Mutational analysis of a nanobody directed at a PIN family toxin

The binder covers a largely helical surface of the target, where hydrophobic side chains lie among charged and polar ones, and extends onto an adjoining loop. The target is a putative PIN family toxin component of a toxin-antitoxin system from Pseudomonadota, and the binder is a nanobody of 118 residues. All structures and outcomes described here come from computation, and none is a measurement.

Target sequence: MHSDYLVIDTNILISGLLFPKSNPNLAVKKALLGYTICVSQATFDEFLEVSARPKFAKYFSIQEREEFIANLLDAVKFVEIKETITDCQDPKDNKFLEVAISAKAKYLVTGDKKDLLSMNPYRNVEIISVSEFLAETR

Starting binder sequence: EVQLVESGGGLVQPGGSLRLSCAASGYTDSIFIEGWYRQAPGKGREFVAAIIRSGKAGYADSVKGRFTISRDNSKNTVYLQMNSLRAEDTAVYYCAAAGRGSGKFKYWGQGTQVTVSS

Computed backbone of the complex, before any changes:
Amino acid sequence: MHSDYLVIDTNILISGLLFPKSNPNLAVKKALLGYTICVSQATFDEFLEVSARPKFAKYFSIQEREEFIANLLDAVKFVEIKETITDCQDPKDNKFLEVAISAKAKYLVTGDKKDLLSMNPYRNVEIISVSEFLAETR
Amino acid sequence: EVQLVESGGGLVQPGGSLRLSCAASGYTDSIFIEGWYRQAPGKGREFVAAIIRSGKAGYADSVKGRFTISRDNSKNTVYLQMNSLRAEDTAVYYCAAAGRGSGKFKYWGQGTQVTVSS
């Protein structure tokens, strides 16, 4: 019943929504089946905001977005942030570290080569790519 | 336009229960997700629970198992049943809603005070 915790950055969630047959989509599905995906208010709100932007919203129906959100809401753990982090070069990415640390997550899954991935390992959190996560065996 | 009106707040002893209501009016067919947030004095607004039109719901970890969000489709009303209340649950509770295709919770009620004290 207990599974490891992980954090998925917003760009991976958006890519999974945009491209249903893609590796990001497979990663989200793997996470939903084998892990507990952790979010904060800030990271969940960011997904809602970004997925509504016209440049992305034109690629999926309202119903597709709603179904994706429903599956996330049903499955995620909303973590209380216990610590403010300012280590990222891009301040908008600090929220993912905050969730990962507060949740004691095993993984932070991201495609951000210049900021988040270069910080691996971050304390006890492994920051890994989509392809690394998909290659991981339990 | 959508208007949200909260009710059901009050003073309650630790371990007690309260049921908050959020009545929605106006163009309510546009609502996709409704939720409860709370704000204690000197603190930021904190997510409590949310429910979507299909009935699926999410909860903050701090309230999971004690609070239940539900909706009555016939009354356009969302409820927050709060059990096993603790002093740290003391806050102003806000109902909020986001429309279909919206990126944020655009509609907010005025808030209802919940105070858990001996």
């Amino acid at each position: 019943m207990h599974s490891d915790y992980l954090v998925i950055d917003t760009n991976i969630l958006i890519s999974g929504l945009l491209f249903p047959k893609s590796n990001p989509n497979l990663a989200v599905k793997k996470a939903l089946l084998g892990y507990t995906i952790c979010v904060s208010q800030a990271t969940f709100d960011e997904f809602l905001e970004v997925s509504a932007r016209p440049k992305f919203a034109k690629y999926f129906s309202i119903q597709e977005r709603e179904e994706f959100i429903a599956n996330l809401l049903d499955a995620v753990k909303f973590v209380e942030i216990k610590e403010t982090i300012t280590d990222c070069q891009d301040p908008k990415d600090n929220k993912f570290l905050e969730v990962a640390i507060s949740a004691k997550a095993k993984y932070l899954v991201t495609g951000d080569k210049k900021d988040l991935l270069s910080m691996n390992p971050y304390r006890n959190v492994e920051i890994i790519s989509v392809s690394e996560f998909l290659a991981e065996t339990r | 336009e959508v208007q949200l009106v909260e009710s059901g707040g009050g003073l309650v002893q630790p371990g007690g229960s309260l049921r908050l209501s959020c009545a929605a009016s106006g163009y309510t067919d546009s609502i996709f997700i409704e939720g409860w947030y709370r704000q204690a004095p000197g603190k930021g607004r904190e997510f409590v629970a949310a429910i979507i039109r299909s009935g699926k719901a999410g909860y903050a970890d701090s309230v999971k198992g004690r609070f239940t969000i539900s909706r009555d489709n016939s009354k356009n009303t969302v409820y927050l049943q709060m059990n096993s209340l603790r002093a740290e649950d003391t806050a102003v509770y806000y109902c909020a809603a986001a429309g279909r295709g919206s990126g944020k919770f655009k509609y907010w009620g005025q808030g209802t005070q919940v105070t858990v004290s001996s």

Numbering is sequential along each chain and follows no antibody scheme. All mutations are in the binder, and each candidate is made from and compared with the running best, initially the starting design.

In the starting model, binder F32 in CDR1 rests against target E66 and I69. CDR2 lies over target A70, N71 and D74, while CDR3 reaches target E49, I62, R65 and E66. The framework also takes part: binder Y37 and F47 meet target Q41, and binder D61 forms a salt bridge with target K77 and a backbone hydrogen bond with target F78.

Consider I33F in CDR1. Relative to the running best, predicted affinity is greatly lowered. The isoleucine only grazes target L73, whereas the phenylalanine presses against target F44 and L73, and binder K56 loses its hydrogen bond to target N71. The rigid ring may gain its contacts at the cost of shifting the neighbouring CDR2.

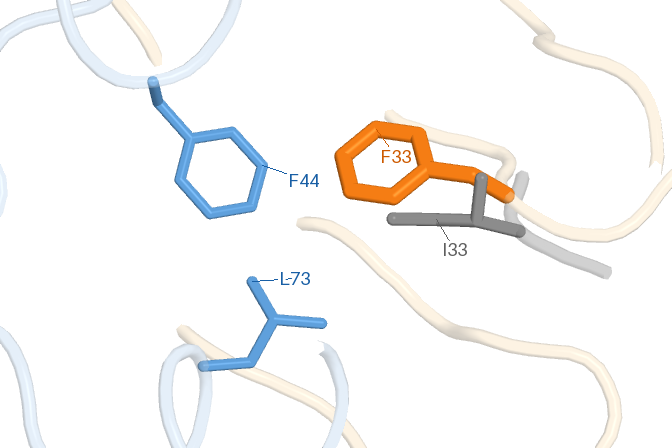
I33F is shown with the old side chain in gray, the new one in orange, and target F44 and L73 in blue. These views use one predicted model apiece and draw its polar contacts as dashes; the discussion ignores those that don't recur across predictions.

K56L in CDR2 is predicted to be a major setback. The lysine lies along target A70 and D74 and donates a hydrogen bond to target N71. The variant cannot be placed reliably on the target, so its contacts are unknown, but leucine has neither the reach nor the charged amine that suit this polar patch.

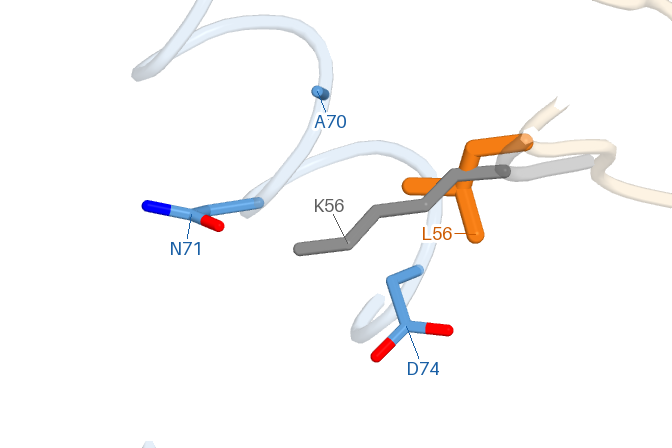
K56L is shown with target A70, N71 and D74.

The S102N variant, altered in CDR3, is expected to leave the binder less able to bind the target. Both residues make a backbone hydrogen bond to target R65. Elsewhere, binder K56 exchanges its hydrogen bond to target N71 for a salt bridge with target D74, which suggests that the new ion pair does not make up for the lost bond.

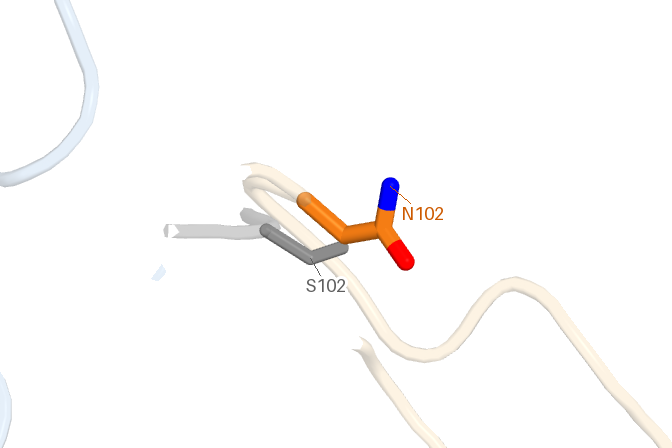
S102N is shown with no target residue near enough to draw.

For R100Y in CDR3, computed binding to the target is much lower. The arginine rests against target I62 and forms a salt bridge with target E66. No dependable bound structure emerges for the variant, but a neutral tyrosine cannot keep the ion pair, which is a plausible cause.

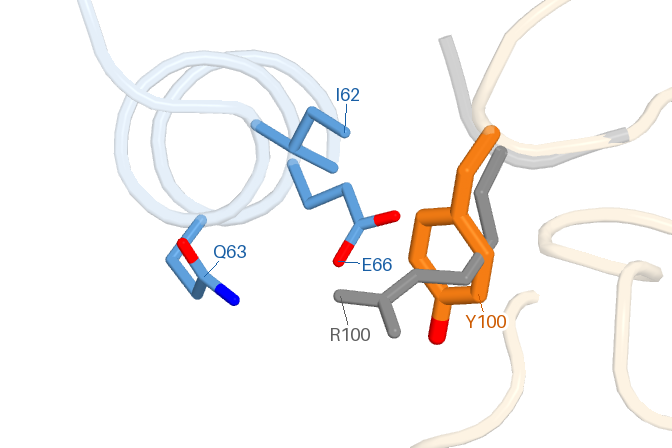
R100Y is laid onto the earlier design's pose, beside target I62, Q63 and E66.

F105W in CDR3 is predicted, relative to the running best, to be beneficial for binding. The phenylalanine makes only marginal contact with target D45 and L48, while the tryptophan hydrogen bonds to D45 and sits against L48. The larger indole ring and its NH donor appear to outweigh the loss of the backbone hydrogen bond between binder G103 and target E49. F105W is carried forward.

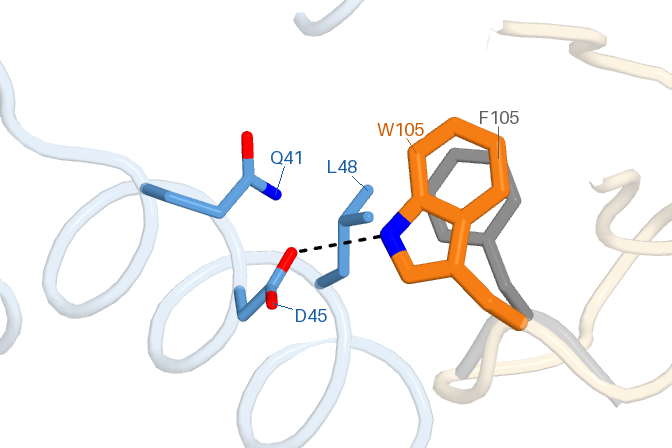
F105W is shown with target Q41, D45 and L48.

Once Y59F is in the sequence, affinity is expected to be essentially unchanged. Either ring at this CDR2 position only brushes target F78, so the tyrosine hydroxyl seems to contribute little. The running best keeps Y59.

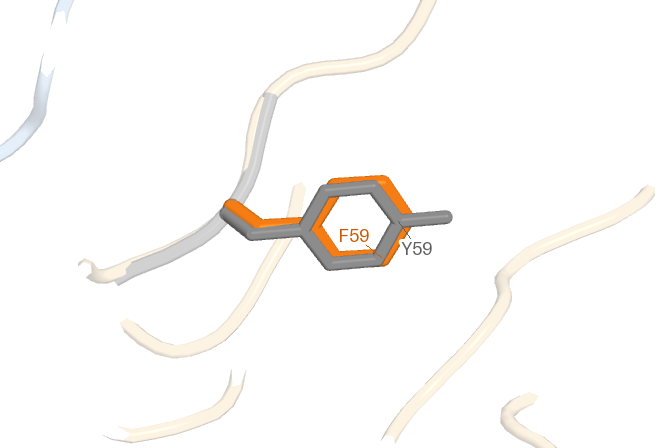
Y59F is shown with no target residue within drawing distance.

Consider I52L in CDR2. Modelled affinity is lowered relative to the running best. The isoleucine contacts target A70, and the leucine adds target I69 and L73, but the hydrogen bond from binder K56 to target N71 is again lost. Moving the side-chain branch farther from the backbone may push CDR2 out of its preferred position on the helix.

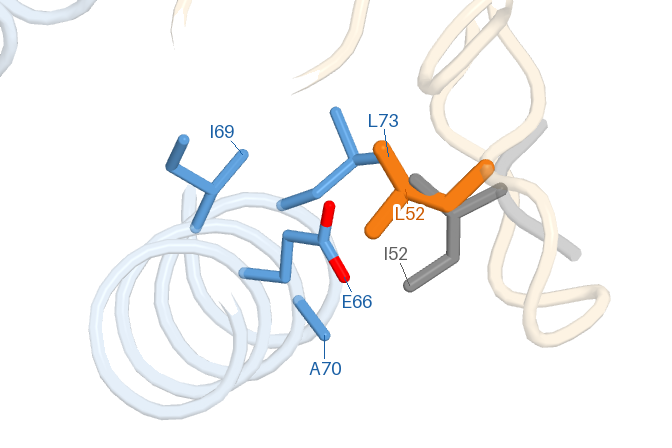
I52L is shown with target E66, I69, A70 and L73.

I33M is predicted to be an improvement. In the running best, the isoleucine now lies against target F44, whereas the methionine reaches target L48. Binder A50 also settles against target L73, and binder G103 regains its backbone hydrogen bond with target E49. A flexible, unbranched side chain probably adapts to this hydrophobic patch in a way that phenylalanine cannot. I33M joins F105W in the running best.

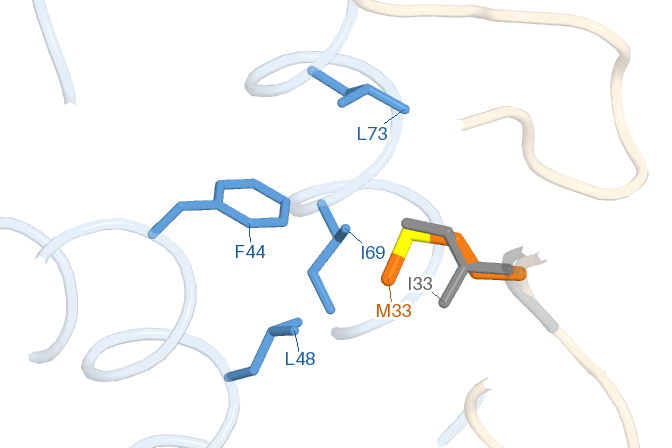
I33M is shown with target F44, L48, I69 and L73.

The I52V variant is expected to leave the binder better able to bind the target. Valine contacts target A70 just as isoleucine does, so the contacts do not explain the gain. Together with the leucine result, it suggests that a compact side chain branched close to the backbone fits best here. I52V is carried forward.

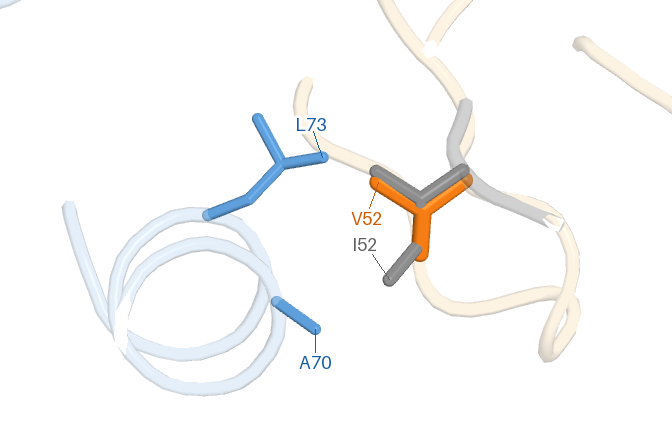
I52V is shown with target A70 and L73.

For S102L, predicted binding to the target is steady. The backbone hydrogen bond to target R65 persists, and the hydrophobic side chain finds no new partner. The mutation is not retained.

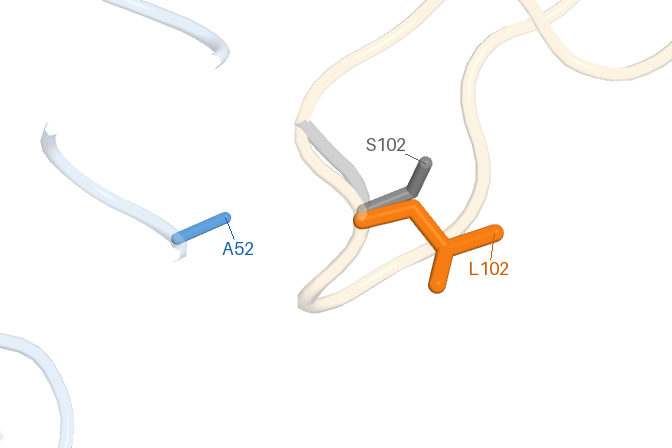
S102L is shown with target A52.

S102H is modelled as neutral for binding, relative to the running best. Histidine keeps the backbone hydrogen bond to target R65, and its ring adds no interaction despite its capacity for hydrogen bonding. Serine stays in place.

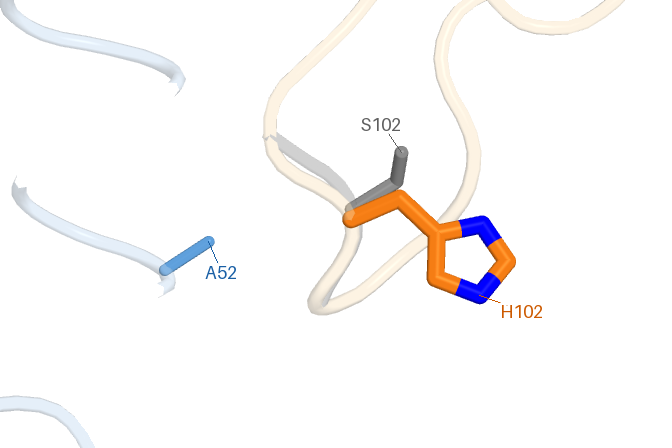
S102H is shown with target A52.

Once Y59L is in the sequence, computed affinity is about the same. Leucine, like tyrosine, only skims target F78, which implies that this peripheral position does not need an aromatic ring. The running best is unchanged.

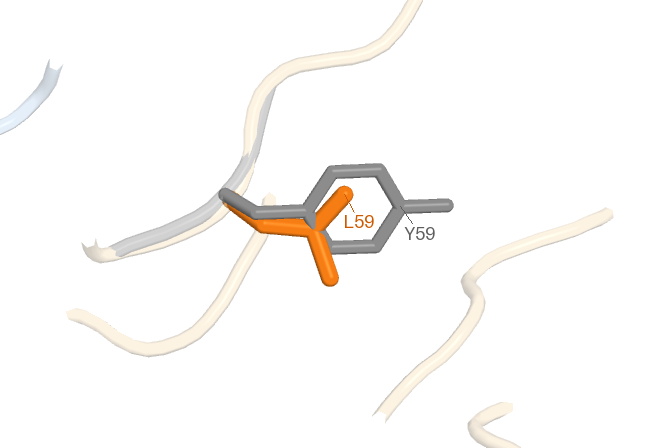
Y59L is shown without target residues, as none lies close enough.

Consider I51P in CDR2. Relative to the running best, predicted affinity is sharply lowered. Both residues make only glancing contact with target L73, but the surrounding interface rearranges. Binder M33 and W105 gain contact with target I69 and L48, respectively, and binder Y37 gains a hydrogen bond to target D45, while binder A50 comes away from target L73. Proline restricts the backbone and lacks an amide hydrogen, so it may distort the strand leading into CDR2, at a cost that the new contacts do not repay.

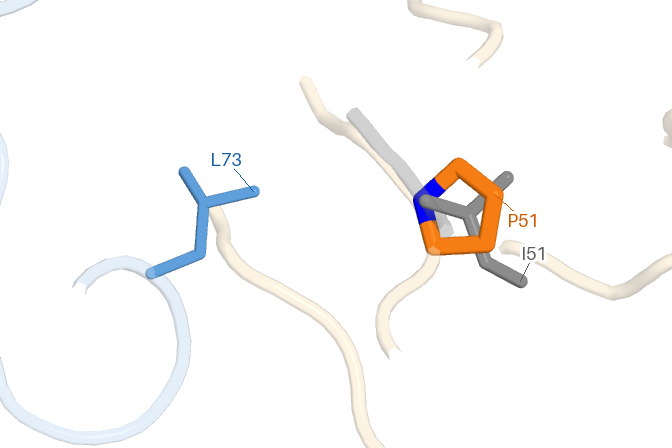
I51P is shown with target L73.

R100Y, now made in the F105W/I33M/I52V background, is predicted to be a severe setback. The tyrosine lies against target I62 and E66, but the salt bridge is gone, as is the backbone hydrogen bond between binder F47 and target Q41. Since the ring still covers the site, the result points to the positive charge as the important feature of the arginine, which is kept.

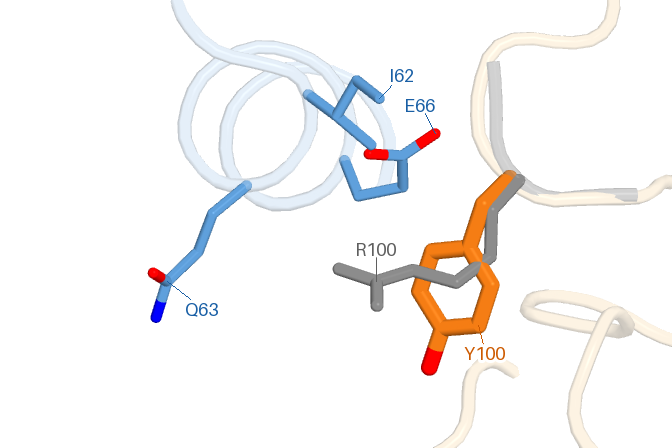
R100Y is shown with target I62, Q63 and E66.

The S102G variant is expected to leave the binder about as able to bind the target as before. The backbone hydrogen bond to target R65 survives removal of the side chain, consistent with the serine hydroxyl being dispensable. The candidate is not taken forward.

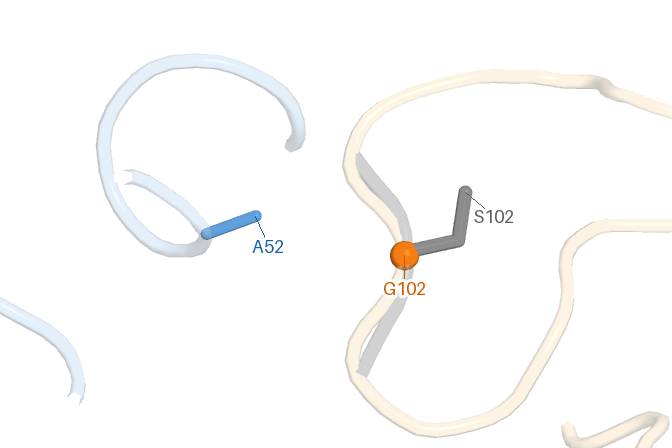
S102G is shown with target A52.

For G103L in CDR3, modelled binding holds steady. The glycine's backbone hydrogen bond with target E49 gives way to leucine contacts with target L48, A52 and R65. Binder R100 leaves target I62 and gains a backbone hydrogen bond to target R65, while binder S102 loses its own bond to that residue. The gains and losses appear to cancel, and glycine is retained.

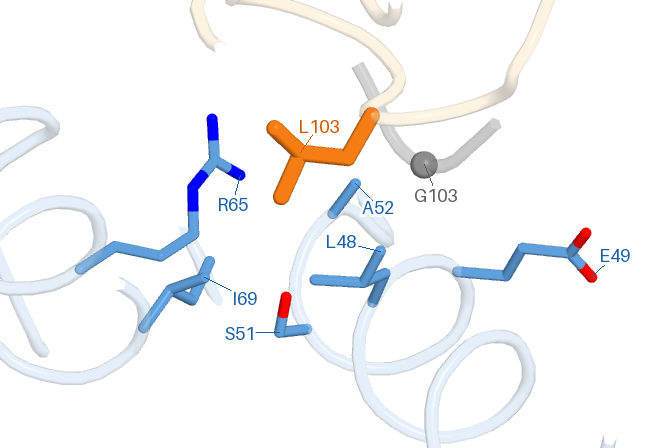
G103L is shown with target L48, E49, S51, A52, R65 and I69.

F32W in CDR1 is predicted, relative to the running best, to be neutral for binding. Tryptophan preserves the phenylalanine's contacts with target E66 and I69 and adds a hydrogen bond to E66. That bond may be worth little because the glutamate is already paired with binder R100. The running best keeps F32.

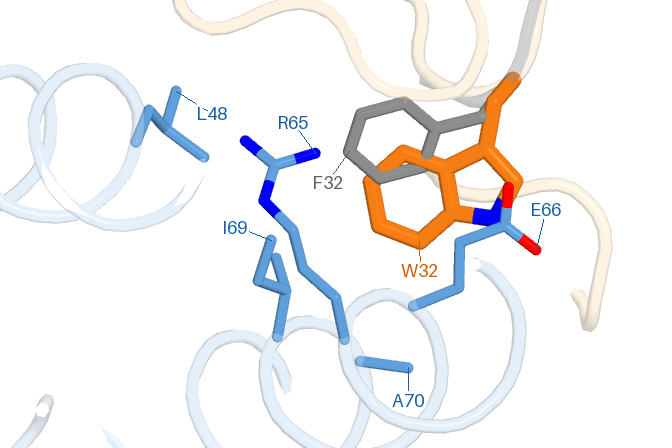
F32W is shown with target L48, R65, E66, I69 and A70.

Once S102W is in the sequence, affinity is expected to be effectively unchanged. Even this bulky residue contributes only the backbone hydrogen bond to target R65, and it is not adopted. Side-chain size therefore seems to matter little here. The earlier loss with asparagine, seen in the starting background, may instead reflect the accompanying change at binder K56.

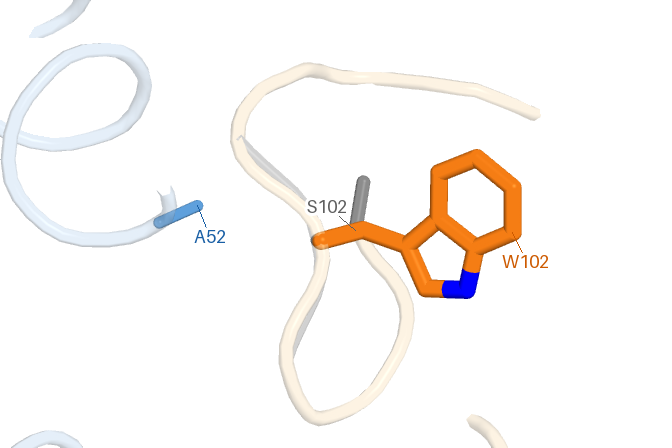
S102W is shown with target A52.

The best design overall is I33M/I52V/F105W. It is predicted to bind far better than the starting design, and its interface is modelled with confidence.

Final binder sequence: EVQLVESGGGLVQPGGSLRLSCAASGYTDSIFMEGWYRQAPGKGREFVAAIVRSGKAGYADSVKGRFTISRDNSKNTVYLQMNSLRAEDTAVYYCAAAGRGSGKWKYWGQGTQVTVSS

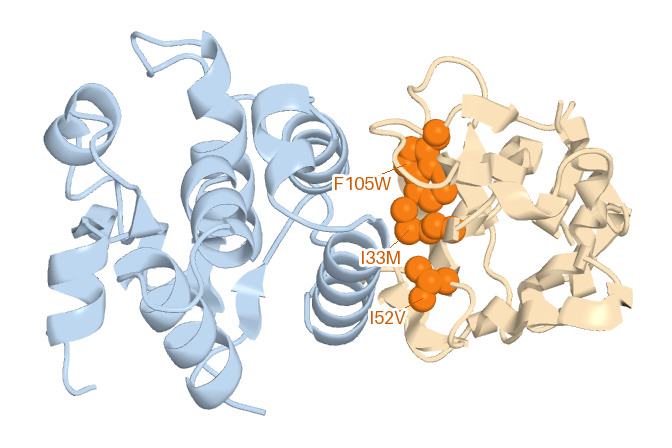
The whole final complex is shown with the target in pale blue, the binder in pale orange, and the I33M/I52V/F105W side chains as orange spheres.

Against this target, the predictions favor hydrophobic side chains matched in shape to the helical surface. Binder position 33 is best served by a flexible methionine, which contacts target F44 and L48 in the final model, and position 52 by a compact valine against target A70. Binder A50 covers target L73, and either phenylalanine or tryptophan at position 32 covers target E66 and I69. At position 105 the preference is for tryptophan, whose hydrogen bond to target D45 persists in the final design although its close contact with target L48 does not.

The predictions also favor long, positively charged side chains at binder positions 56 and 100, with lysine hydrogen bonded to target N71 beside D74 and arginine paired with target E66. Binder positions 102 and 103 engage target R65 and E49 through backbone hydrogen bonds and, like the peripheral position 59, gain nothing from the substitutions tried. The framework contacts of binder Y37, F47 and D61 remain in the final model, as does the proximity of binder E46 to the like-charged target E80, but no candidate tests their importance.

The changes that the predictions disfavor are uncharged replacements at binder positions 56 and 100, proline at 51, phenylalanine at 33, leucine at 52 and, at least in the starting background, asparagine at 102. Added contact alone is a poor guide on this surface, since every candidate that gains an interaction while giving up the hydrogen bond between binder K56 and target N71 is predicted to bind less well.